Interviewer: The target is the molybdopterin synthase sulfur carrier subunit from Gemmatimonadota: MLTSRLESAAIHVQLFARYADLLGAGSVELPAEGVATVGDVLARIRALPGGSDIGSGALVAVNLRQARPDQPVSPGDEVAVLPPLAGG

The starting antibody Fv, numbered sequentially along each chain, is: VH: QVQLVESGGGVVQPGRSLRLSCAASGFTFNNGEMHWVRQTPDRGLEWVAIIYLKKNIEFYADSVKGRFTISRDNYKNTLYLQMNSLRAEDTAVYFCAREDVLYRDDAIIDYWGQGTLVTVSS VL: DIQMTQSPSTLSASVGDRVTITCRASQSVRNYVAWYQQKPGKAPKLLIYKASTLQTGVPSRFSGSGSGTEFTLTISGLQPDDFVTYYCLQSESLITFGQGTKVEIK

Predicted structure:
Amino acid sequence: MLTSRLESAAIHVQLFARYADLLGAGSVELPAEGVATVGDVLARIRALPGGSDIGSGALVAVNLRQARPDQPVSPGDEVAVLPPLAGG
Amino acid sequence: QVQLVESGGGVVQPGRSLRLSCAASGFTFNNGEMHWVRQTPDRGLEWVAIIYLKKNIEFYADSVKGRFTISRDNYKNTLYLQMNSLRAEDTAVYFCAREDVLYRDDAIIDYWGQGTLVTVSS
Amino acid sequence: DIQMTQSPSTLSASVGDRVTITCRASQSVRNYVAWYQQKPGKAPKLLIYKASTLQTGVPSRFSGSGSGTEFTLTISGLQPDDFVTYYCLQSESLITFGQGTKVEIK
């Protein structure tokens, strides 16, 4: 029986600067279900309380490398979401 | 106090490479964010690249991605821009710039170097 | 990308005049706008950030206003050193500058 271990297979997102303040947290976990790309990650983050103020031009890194919205994301990837300028 | 001094500009032919340096002084080079920004008389100011110093994450404008690389040497307190496959439209004055780490919520670029001219022509 | 359209491109004025420079964003940037001054051959100097906050050391004749898509820089009582170029910057989505406004002596 595949159990909570597959459910705990989540996308880990670190939020920086004003994005952390907007969400009230420096990181979030997203269920991997329905999350295939960087664009999906951003959409889920914007749907969280406070997340609607994160702009579409947020910078995203996957495993410390610049990523585009159509880039695939898998459980275990380190996803960082950063504003173009720190703070603000 | 805070000083940023660019060097390495010059005249090069299209398709060639050039490395710019930005010597930094008056602050700790191990945190914060630094940028390269370029300027031409007809196109004005254009953001080129950012490095998040603490996390070592780099981002590039679409116009330079794949050709330019931002990097740094913490021992020399120096920021670099490696520019490969140069094109005529890369001709500009290049500035290094720094965000003020004390104004996290304000999203400002507060410190600029003097600029170094890169001319790409045959 | 969010475009920042600055107007006018060139502005003629006299010492002592009050002038207004406008920057319009192609979509909302909330208040993440800064204004820079640039003298010929020099780097940009920050004047205003977060749309309306005056940077330390900048004379009070400079002021900024606006939110959303329309922003203004106002200079009340132009001084000889103010006849230079001004740029707006947005940082809500990527980083984009306006094309600049040159303030010239009449």
């Amino acid at each position: 029986m595949l159990t909570s271990r597959l459910e705990s297979a989540a996308i880990h997102v670190q939020l920086f600067a004003r994005y952390a303040d907007l969400l009230g947290a420096g990181s979030v976990e997203l269920p991997a279900e329905g999350v295939a790309t960087v664009g999906d990650v951003l959409a889920r983050i914007r749907a969280l309380p406070g997340g609607s103020d994160i702009g579409s031009g947020a910078l995203v890194a996957v495993n410390l490398r610049q990523a585009r919205p159509d880039q695939p994301v898998s459980p275990g990837d380190e996803v960082a979401v950063l504003p173009p300028l720190a703070g603000g | 106090q805070v000083q940023l001094v660019e060097s390495g500009g010059g005249v090069v032919q299209p398709g060639r490479s050039l490395r710019l340096s930005c010597a930094a002084s008056g602050f700790t080079f191990n945190n914060g964010e630094m940028h390269w920004v370029r300027q031409t008389p007809d196109r004005g100011l254009e953001w080129v690249a950012i490095i998040y110093l603490k996390k070592n994450i780099e981002f590039y404008a679409d116009s330079v991605k794949g050709r330019f690389t931002i990097s740094r040497d913490n021992y020399k307190n120096t920021l670099y821009l490696q520019m490969n496959s140069l094109r005529a439209e890369d001709t500009a004055v290049y500035f290094c710039a720094r965000e003020d780490v004390l104004y996290r919520d304000d999203a400002i670029i507060d410190y600029w170097g003097q600029g170094t001219l890169v001319t790409v022509s045959s | 990308d969010i475009q920042m359209t600055q107007s006018p491109s060139t502005l003629s004025a006299s010492v002592g005049d009050r002038v207004t420079i406008t920057c319009r964003a192609s979509q909302s940037v909330r208040n993440y706008v800064a204004w820079y001054q640039q003298k010929p051959g020099k780097a940009p100097k920050l004047l205003i950030y977060k749309a309306s906050t005056l940077q330390t050391g900048v004379p009070s004749r400079f002021s900024g206003s606006g939110s959303g898509t329309e922003f203004t820089l106002t200079i009340s009582g132009l001084q000889p050193d103010d006849f230079v170029t001004y740029y707006c910057l947005q940082s809500e989505s990527l980083i984009t500058f306006g094309q600049g406004t040159k303030v010239e002596i009449k």

Designer: All structures and binding outcomes here are computed, not measured.

Interviewer: Heavy-chain I109 rests against target L85. What does I109->Q do?

Designer: Predicted binding hardly changes. Glutamine lets go of L85, but heavy-chain V101 and I108 now reach target A86 and G87, perhaps compensating.

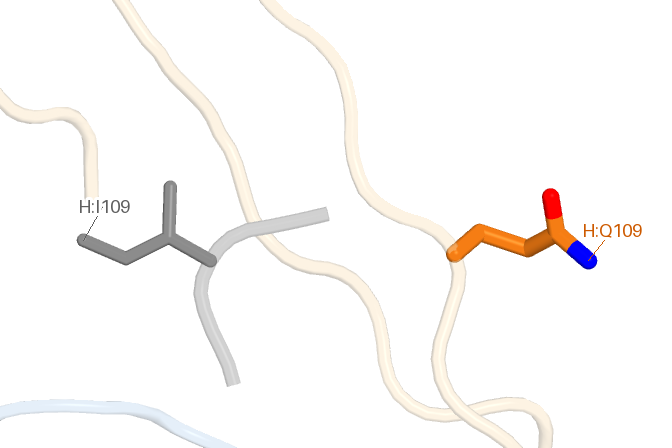
Heavy-chain I109->Q, with old side chains gray, new ones orange and target residues blue, though none is close enough here. Here and below, any dashes link polar atoms that lie close in one sampled model; the text follows the consensus of the predictions, so the two can differ.

Interviewer: What about heavy-chain I108->L with light-chain S93->R? I108 grazes target L85, and S93 hydrogen-bonds to the target's G57 backbone.

Designer: This mutant is predicted to bind far worse, with no reliable placement on the target. Arginine may crowd the G57 loop, but either mutation could be responsible.

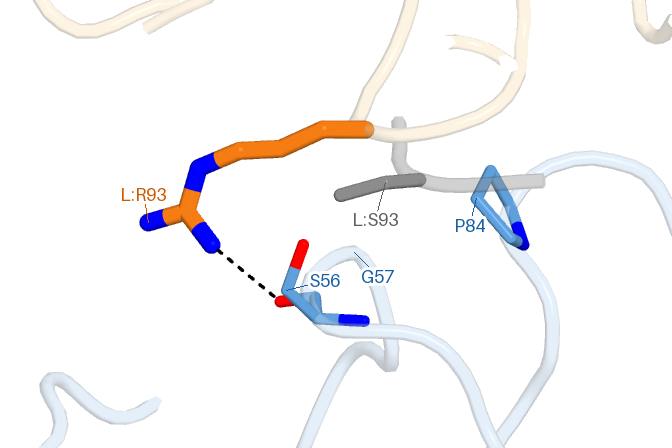
Light-chain S93->R with target S56, G57 and P84.

Interviewer: Light-chain Y32 lies against target R18. And Y32->L?

Designer: Binding is expected to stay similar. Leucine only brushes R18, so the aromatic contact seems dispensable.

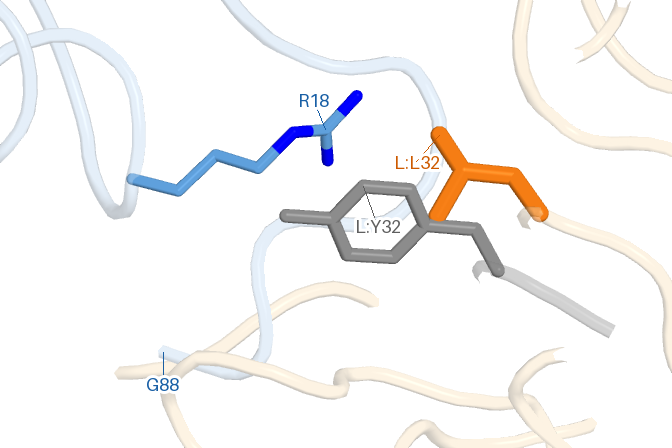
Light-chain Y32->L with target R18 and G88.

Interviewer: How does light-chain L89->R fare, where leucine just reaches target L85?

Designer: It is predicted to destabilize the complex severely, and no dependable pose emerges. A long, charged side chain probably fits poorly beside hydrophobic L85.

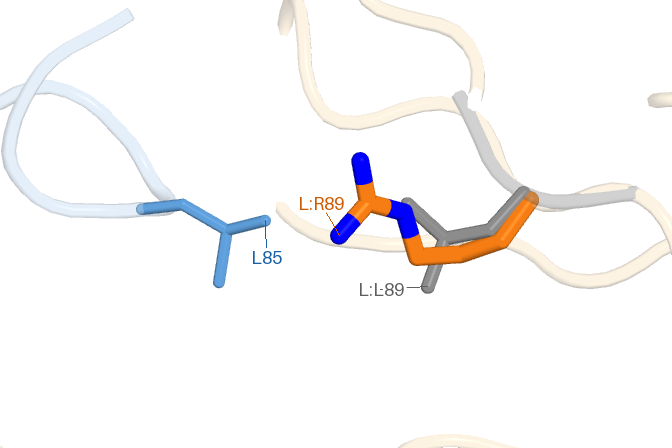
Light-chain L89->R with target L85.

Interviewer: Heavy-chain G32 has no lasting target contact. What happens with G32->S?

Designer: It is predicted to stabilize the complex and becomes the working design. Serine makes no lasting contact either, but heavy-chain K54 takes over target F16 from K55, which now meets target L64. Replacing flexible glycine may settle the neighboring loops.

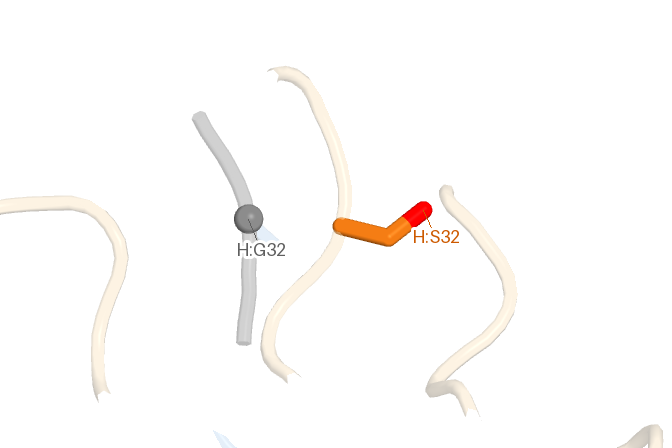
Heavy-chain G32->S, with no target residue close enough to draw.

Interviewer: Heavy-chain E33 contacts target A86 and hydrogen-bonds to the G88 backbone. What about E33->D?

Designer: Predicted binding is level with the working design. The shorter acid keeps G88 and loses A86. New hydrogen bonds, from heavy-chain Y52 to the target's P84 backbone and heavy-chain K55 to target Q14, may offset that.

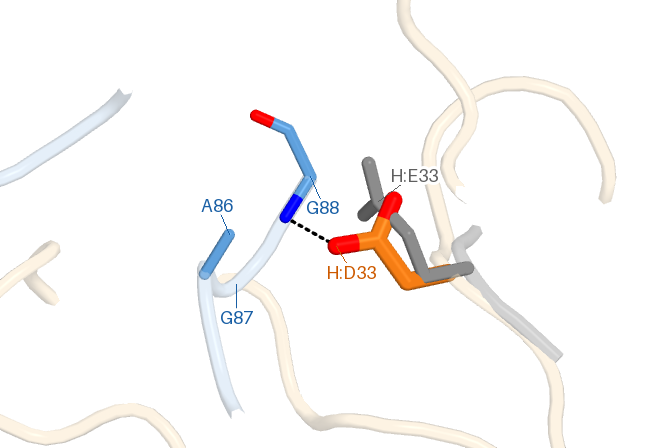
Heavy-chain E33->D with target A86, G87 and G88.

Interviewer: Heavy-chain R104 contacts target A17, hydrogen-bonds to its backbone and forms a salt bridge with D21. And R104->D?

Designer: Little change is predicted. Aspartate merely skims target R18 and D21, suggesting that arginine's interactions contribute little.

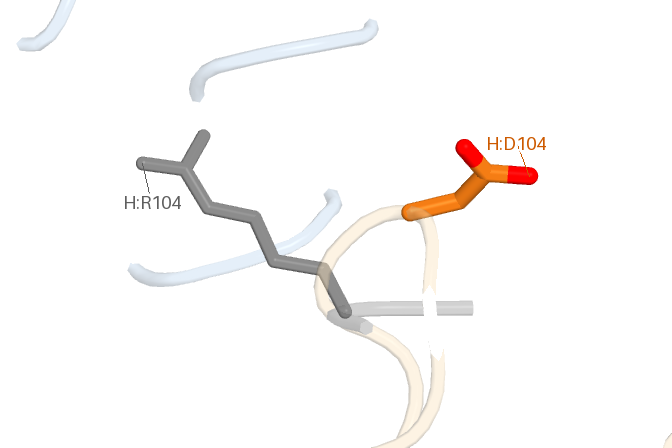
Heavy-chain R104->D, with no target residue close enough to draw.

Interviewer: Take heavy-chain H35->K with I57->L. H35 grazes target P84 and L85, while I57 sits against A61 and L64.

Designer: The mutant is expected to bind about equally well, so neither is kept. Lysine leans on L85, leucine adds target L82, and light-chain R30 gains a salt bridge with target D53. Heavy-chain E33 loses target A86 and G88, possibly cancelling those gains.

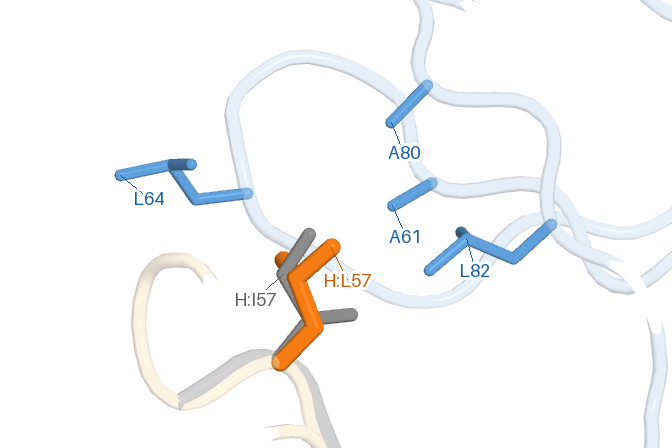
Heavy-chain I57->L with target A61, L64, A80 and L82.

Interviewer: What if heavy-chain N31->T accompanies E33->D? N31 has no stable contact, and E33 holds target A86 and G88.

Designer: This is expected to be a stronger binder, and both mutations enter the working design. Threonine lightly touches target G87 and G88. Aspartate hydrogen-bonds to the G88 backbone and nestles against it, and heavy-chain L53 also meets G88. Since E33->D alone is neutral, threonine seems to tip the balance, perhaps by helping enclose the target's tail.

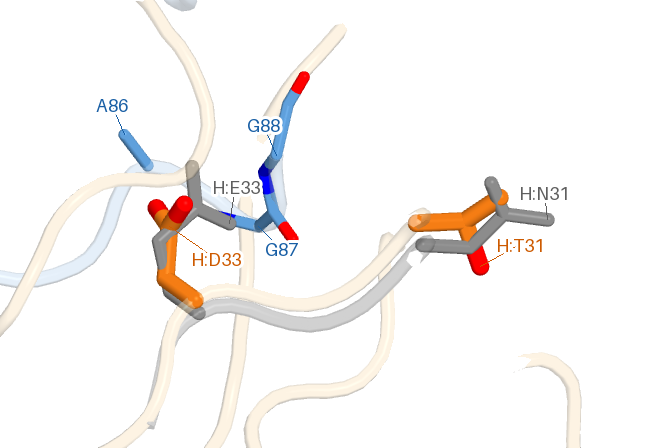
Heavy-chain N31->T and E33->D with target A86, G87 and G88.

Interviewer: Light-chain E92 forms a salt bridge with target R18. What does E92->Y do?

Designer: Much worse binding is predicted, without a trustworthy pose. Tyrosine removes the charge pairing and adds bulk, and either could hurt.

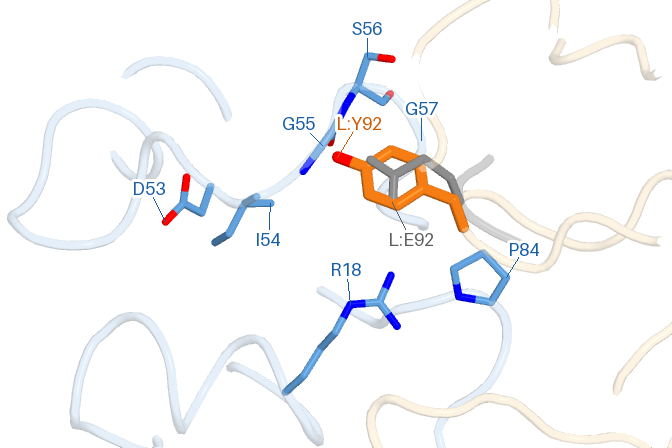
Light-chain E92->Y with target R18, D53 through G57, and P84.

Interviewer: And heavy-chain I108->Q, where isoleucine skims target L85?

Designer: Predicted binding holds steady. Glutamine skims L85 too, so this position apparently need not be hydrophobic.

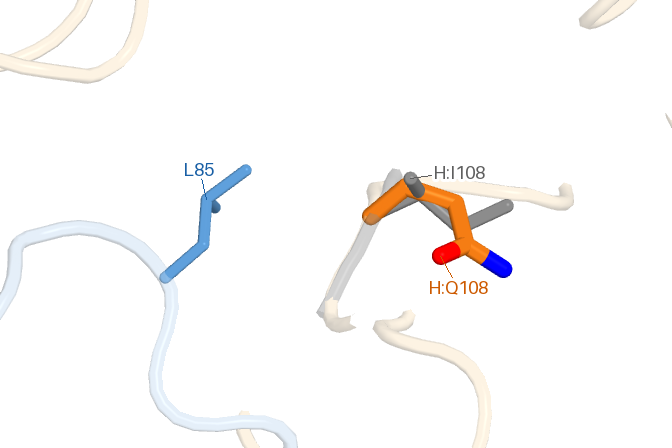
Heavy-chain I108->Q with target L85.

Interviewer: Consider heavy-chain D33->T with R104->Q. D33 holds target G88, while R104 now only brushes target R18 and D21.

Designer: The pair is predicted to destabilize the complex. Threonine hydrogen-bonds to the target's G87 backbone instead, and glutamine has no lasting contact. Since position 104 tolerates aspartate, I suspect the loss of the acid at 33, though that mutation is not isolated.

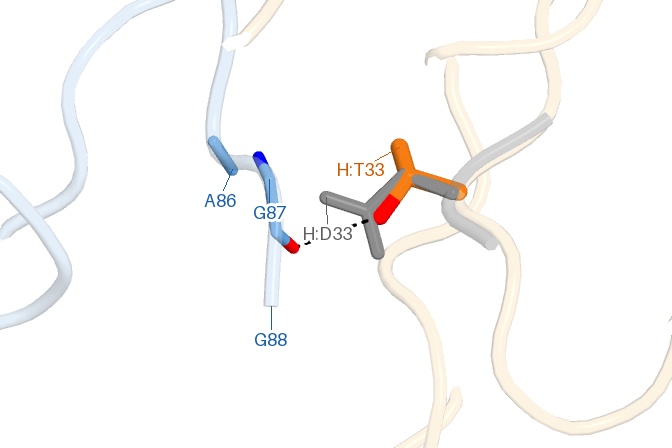
Heavy-chain D33->T with target A86, G87 and G88.

Interviewer: Heavy-chain F59 lies across target L59, V60, A61, Q66 and L82. How does F59->H fare?

Designer: It is expected to be a far weaker binder, with no reliable docking position. Smaller, more polar histidine probably covers this largely hydrophobic patch poorly.

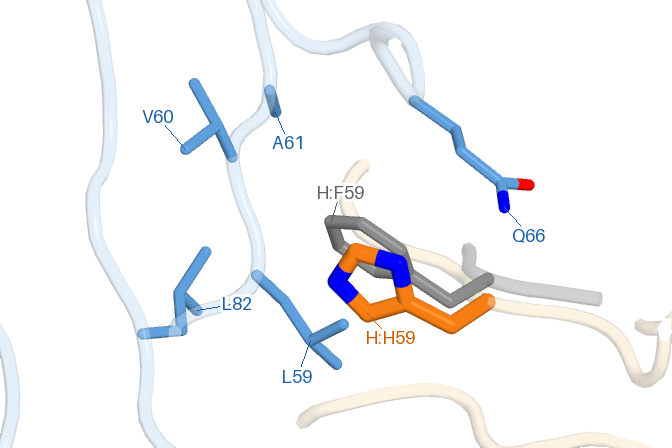
Heavy-chain F59->H with target L59, V60, A61, Q66 and L82.

Interviewer: Light-chain S91 sits against target L85. What about S91->M?

Designer: That mutant is predicted to bind worse. Methionine still meets L85, so the contacts don't explain it, though space may be tight.

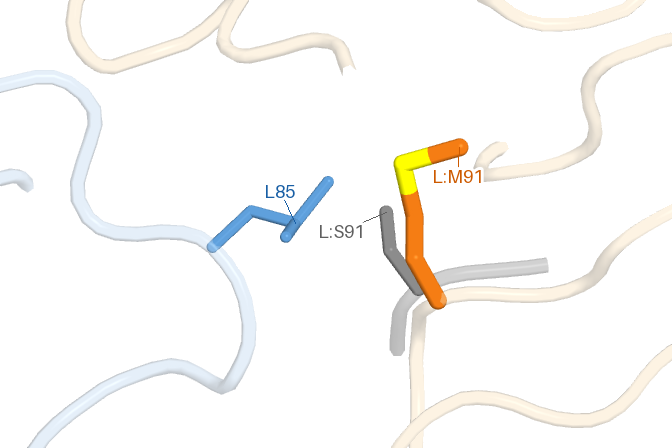
Light-chain S91->M with target L85.

Interviewer: Suppose heavy-chain D33->Q comes with I108->L. D33 hydrogen-bonds to target G88, and I108 grazes target L85.

Designer: Together they are predicted to destabilize the complex greatly. Glutamine only brushes target A86 and G87, and leucine still grazes L85. Heavy-chain L53 loses G88, and E99 loses its packing against G87. A loosened tail is plausible, but both mutants carrying I108->L fare badly, so it may share the blame.

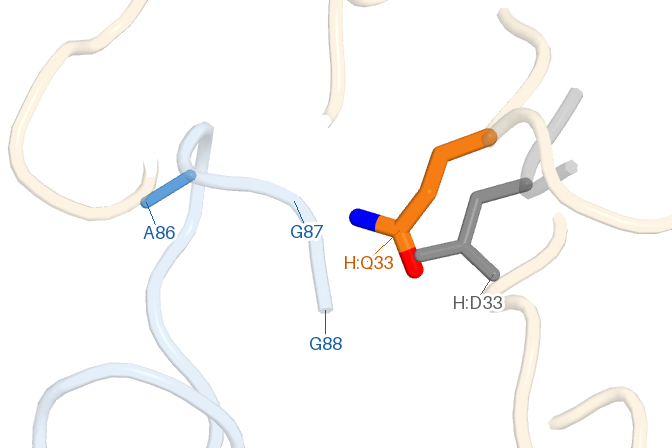
Heavy-chain D33->Q with target A86, G87 and G88.

Interviewer: What about light-chain S91->G with L94->R? S91 contacts target L85, and L94 contacts target L59.

Designer: I expect a weaker binder. Glycine only skims target R18, P84 and L85, while arginine gives up L59 and grazes G57 and P84. Heavy-chain packing against target A86 through G88 also thins. Lost hydrophobic contact may be the cause, but the mutations cannot be separated.

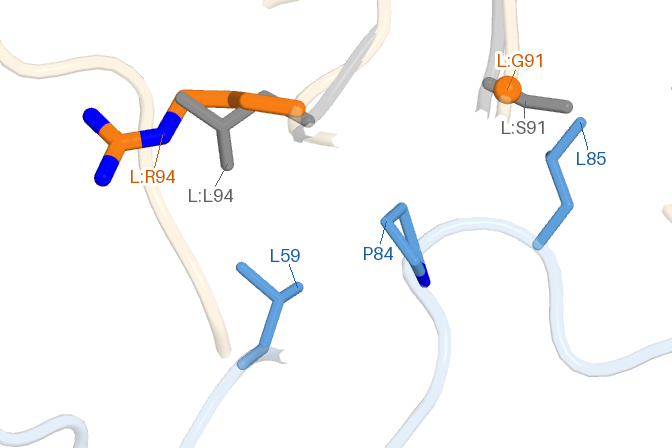
Light-chain S91->G and L94->R with target L59, P84 and L85.

Interviewer: Heavy-chain R104 brushes target R18 and D21. And R104->K?

Designer: The prediction is essentially unchanged. Lysine just reaches target A86, and heavy-chain K55 loses its hydrogen bond to target Q14. Neither seems to matter much.

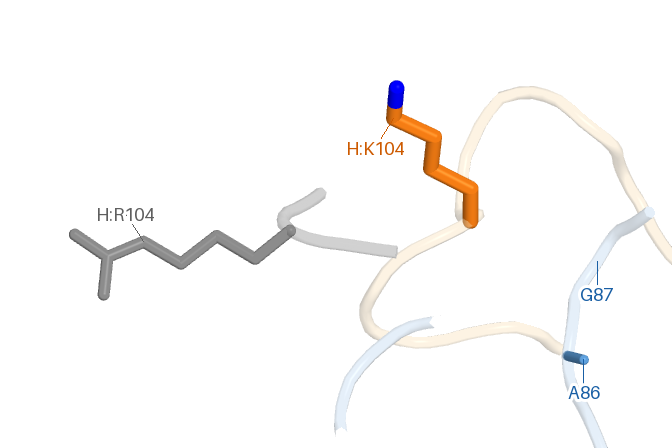
Heavy-chain R104->K with target A86 and G87.

Interviewer: Heavy-chain K55 hydrogen-bonds to target Q14 and rests on L64. What does K55->L do?

Designer: It is predicted to bind better and is carried forward. Leucine gives up the hydrogen bond and keeps L64. An uncharged, hydrophobic side chain probably suits that neighbor better.

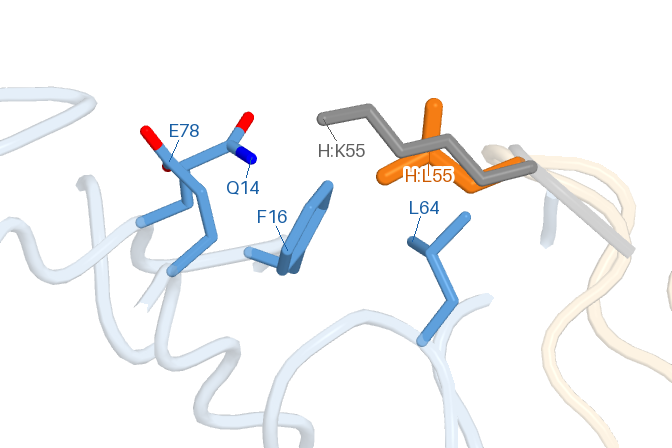
Heavy-chain K55->L with target Q14, F16, L64 and E78.

Interviewer: Which design is best overall?

Designer: The one with heavy-chain N31->T, G32->S, E33->D and K55->L. It is predicted to bind far better than the start, with a confidently modelled interface: VH: QVQLVESGGGVVQPGRSLRLSCAASGFTFNTSDMHWVRQTPDRGLEWVAIIYLKLNIEFYADSVKGRFTISRDNYKNTLYLQMNSLRAEDTAVYFCAREDVLYRDDAIIDYWGQGTLVTVSS VL: DIQMTQSPSTLSASVGDRVTITCRASQSVRNYVAWYQQKPGKAPKLLIYKASTLQTGVPSRFSGSGSGTEFTLTISGLQPDDFVTYYCLQSESLITFGQGTKVEIK

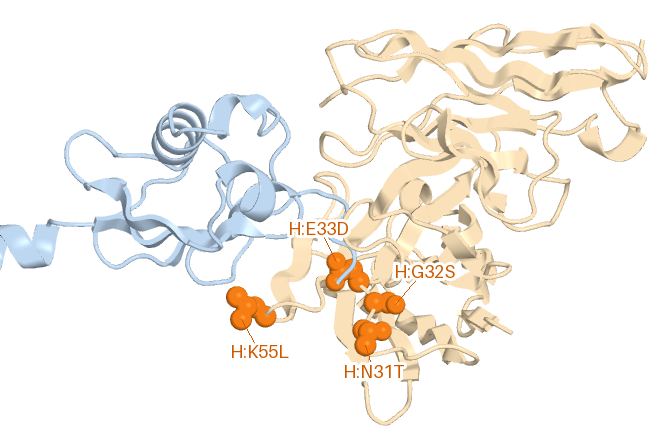
The final complex, with the target pale blue, the binder pale orange and the changed side chains as orange spheres.

Interviewer: What does this target want from a binder?

Designer: The predictions favor hydrophobic cover for the target's L59, A61, L64 and L82 patch, with phenylalanine at heavy-chain 59, isoleucine or leucine at 57, and leucine at 55. They also favor holding the backbone of the target's P83 to G88 tail through heavy-chain Y52, E99 and an acid at 33, with threonine at 31 and serine at 32 alongside. On the light chain, they favor glutamate at 92 opposite target R18, and serine at 91 and leucine at 89 near target L85.

Heavy-chain 104 and 109 and light-chain 32 appear tolerant. The predictions disfavor histidine at heavy-chain 59, and arginine at 89, methionine at 91 or tyrosine at 92 on the light chain. Removing the acid at heavy-chain 33, leucine at heavy-chain 108 and arginine at light-chain 93 or 94 also look risky, though that evidence comes only from paired mutations.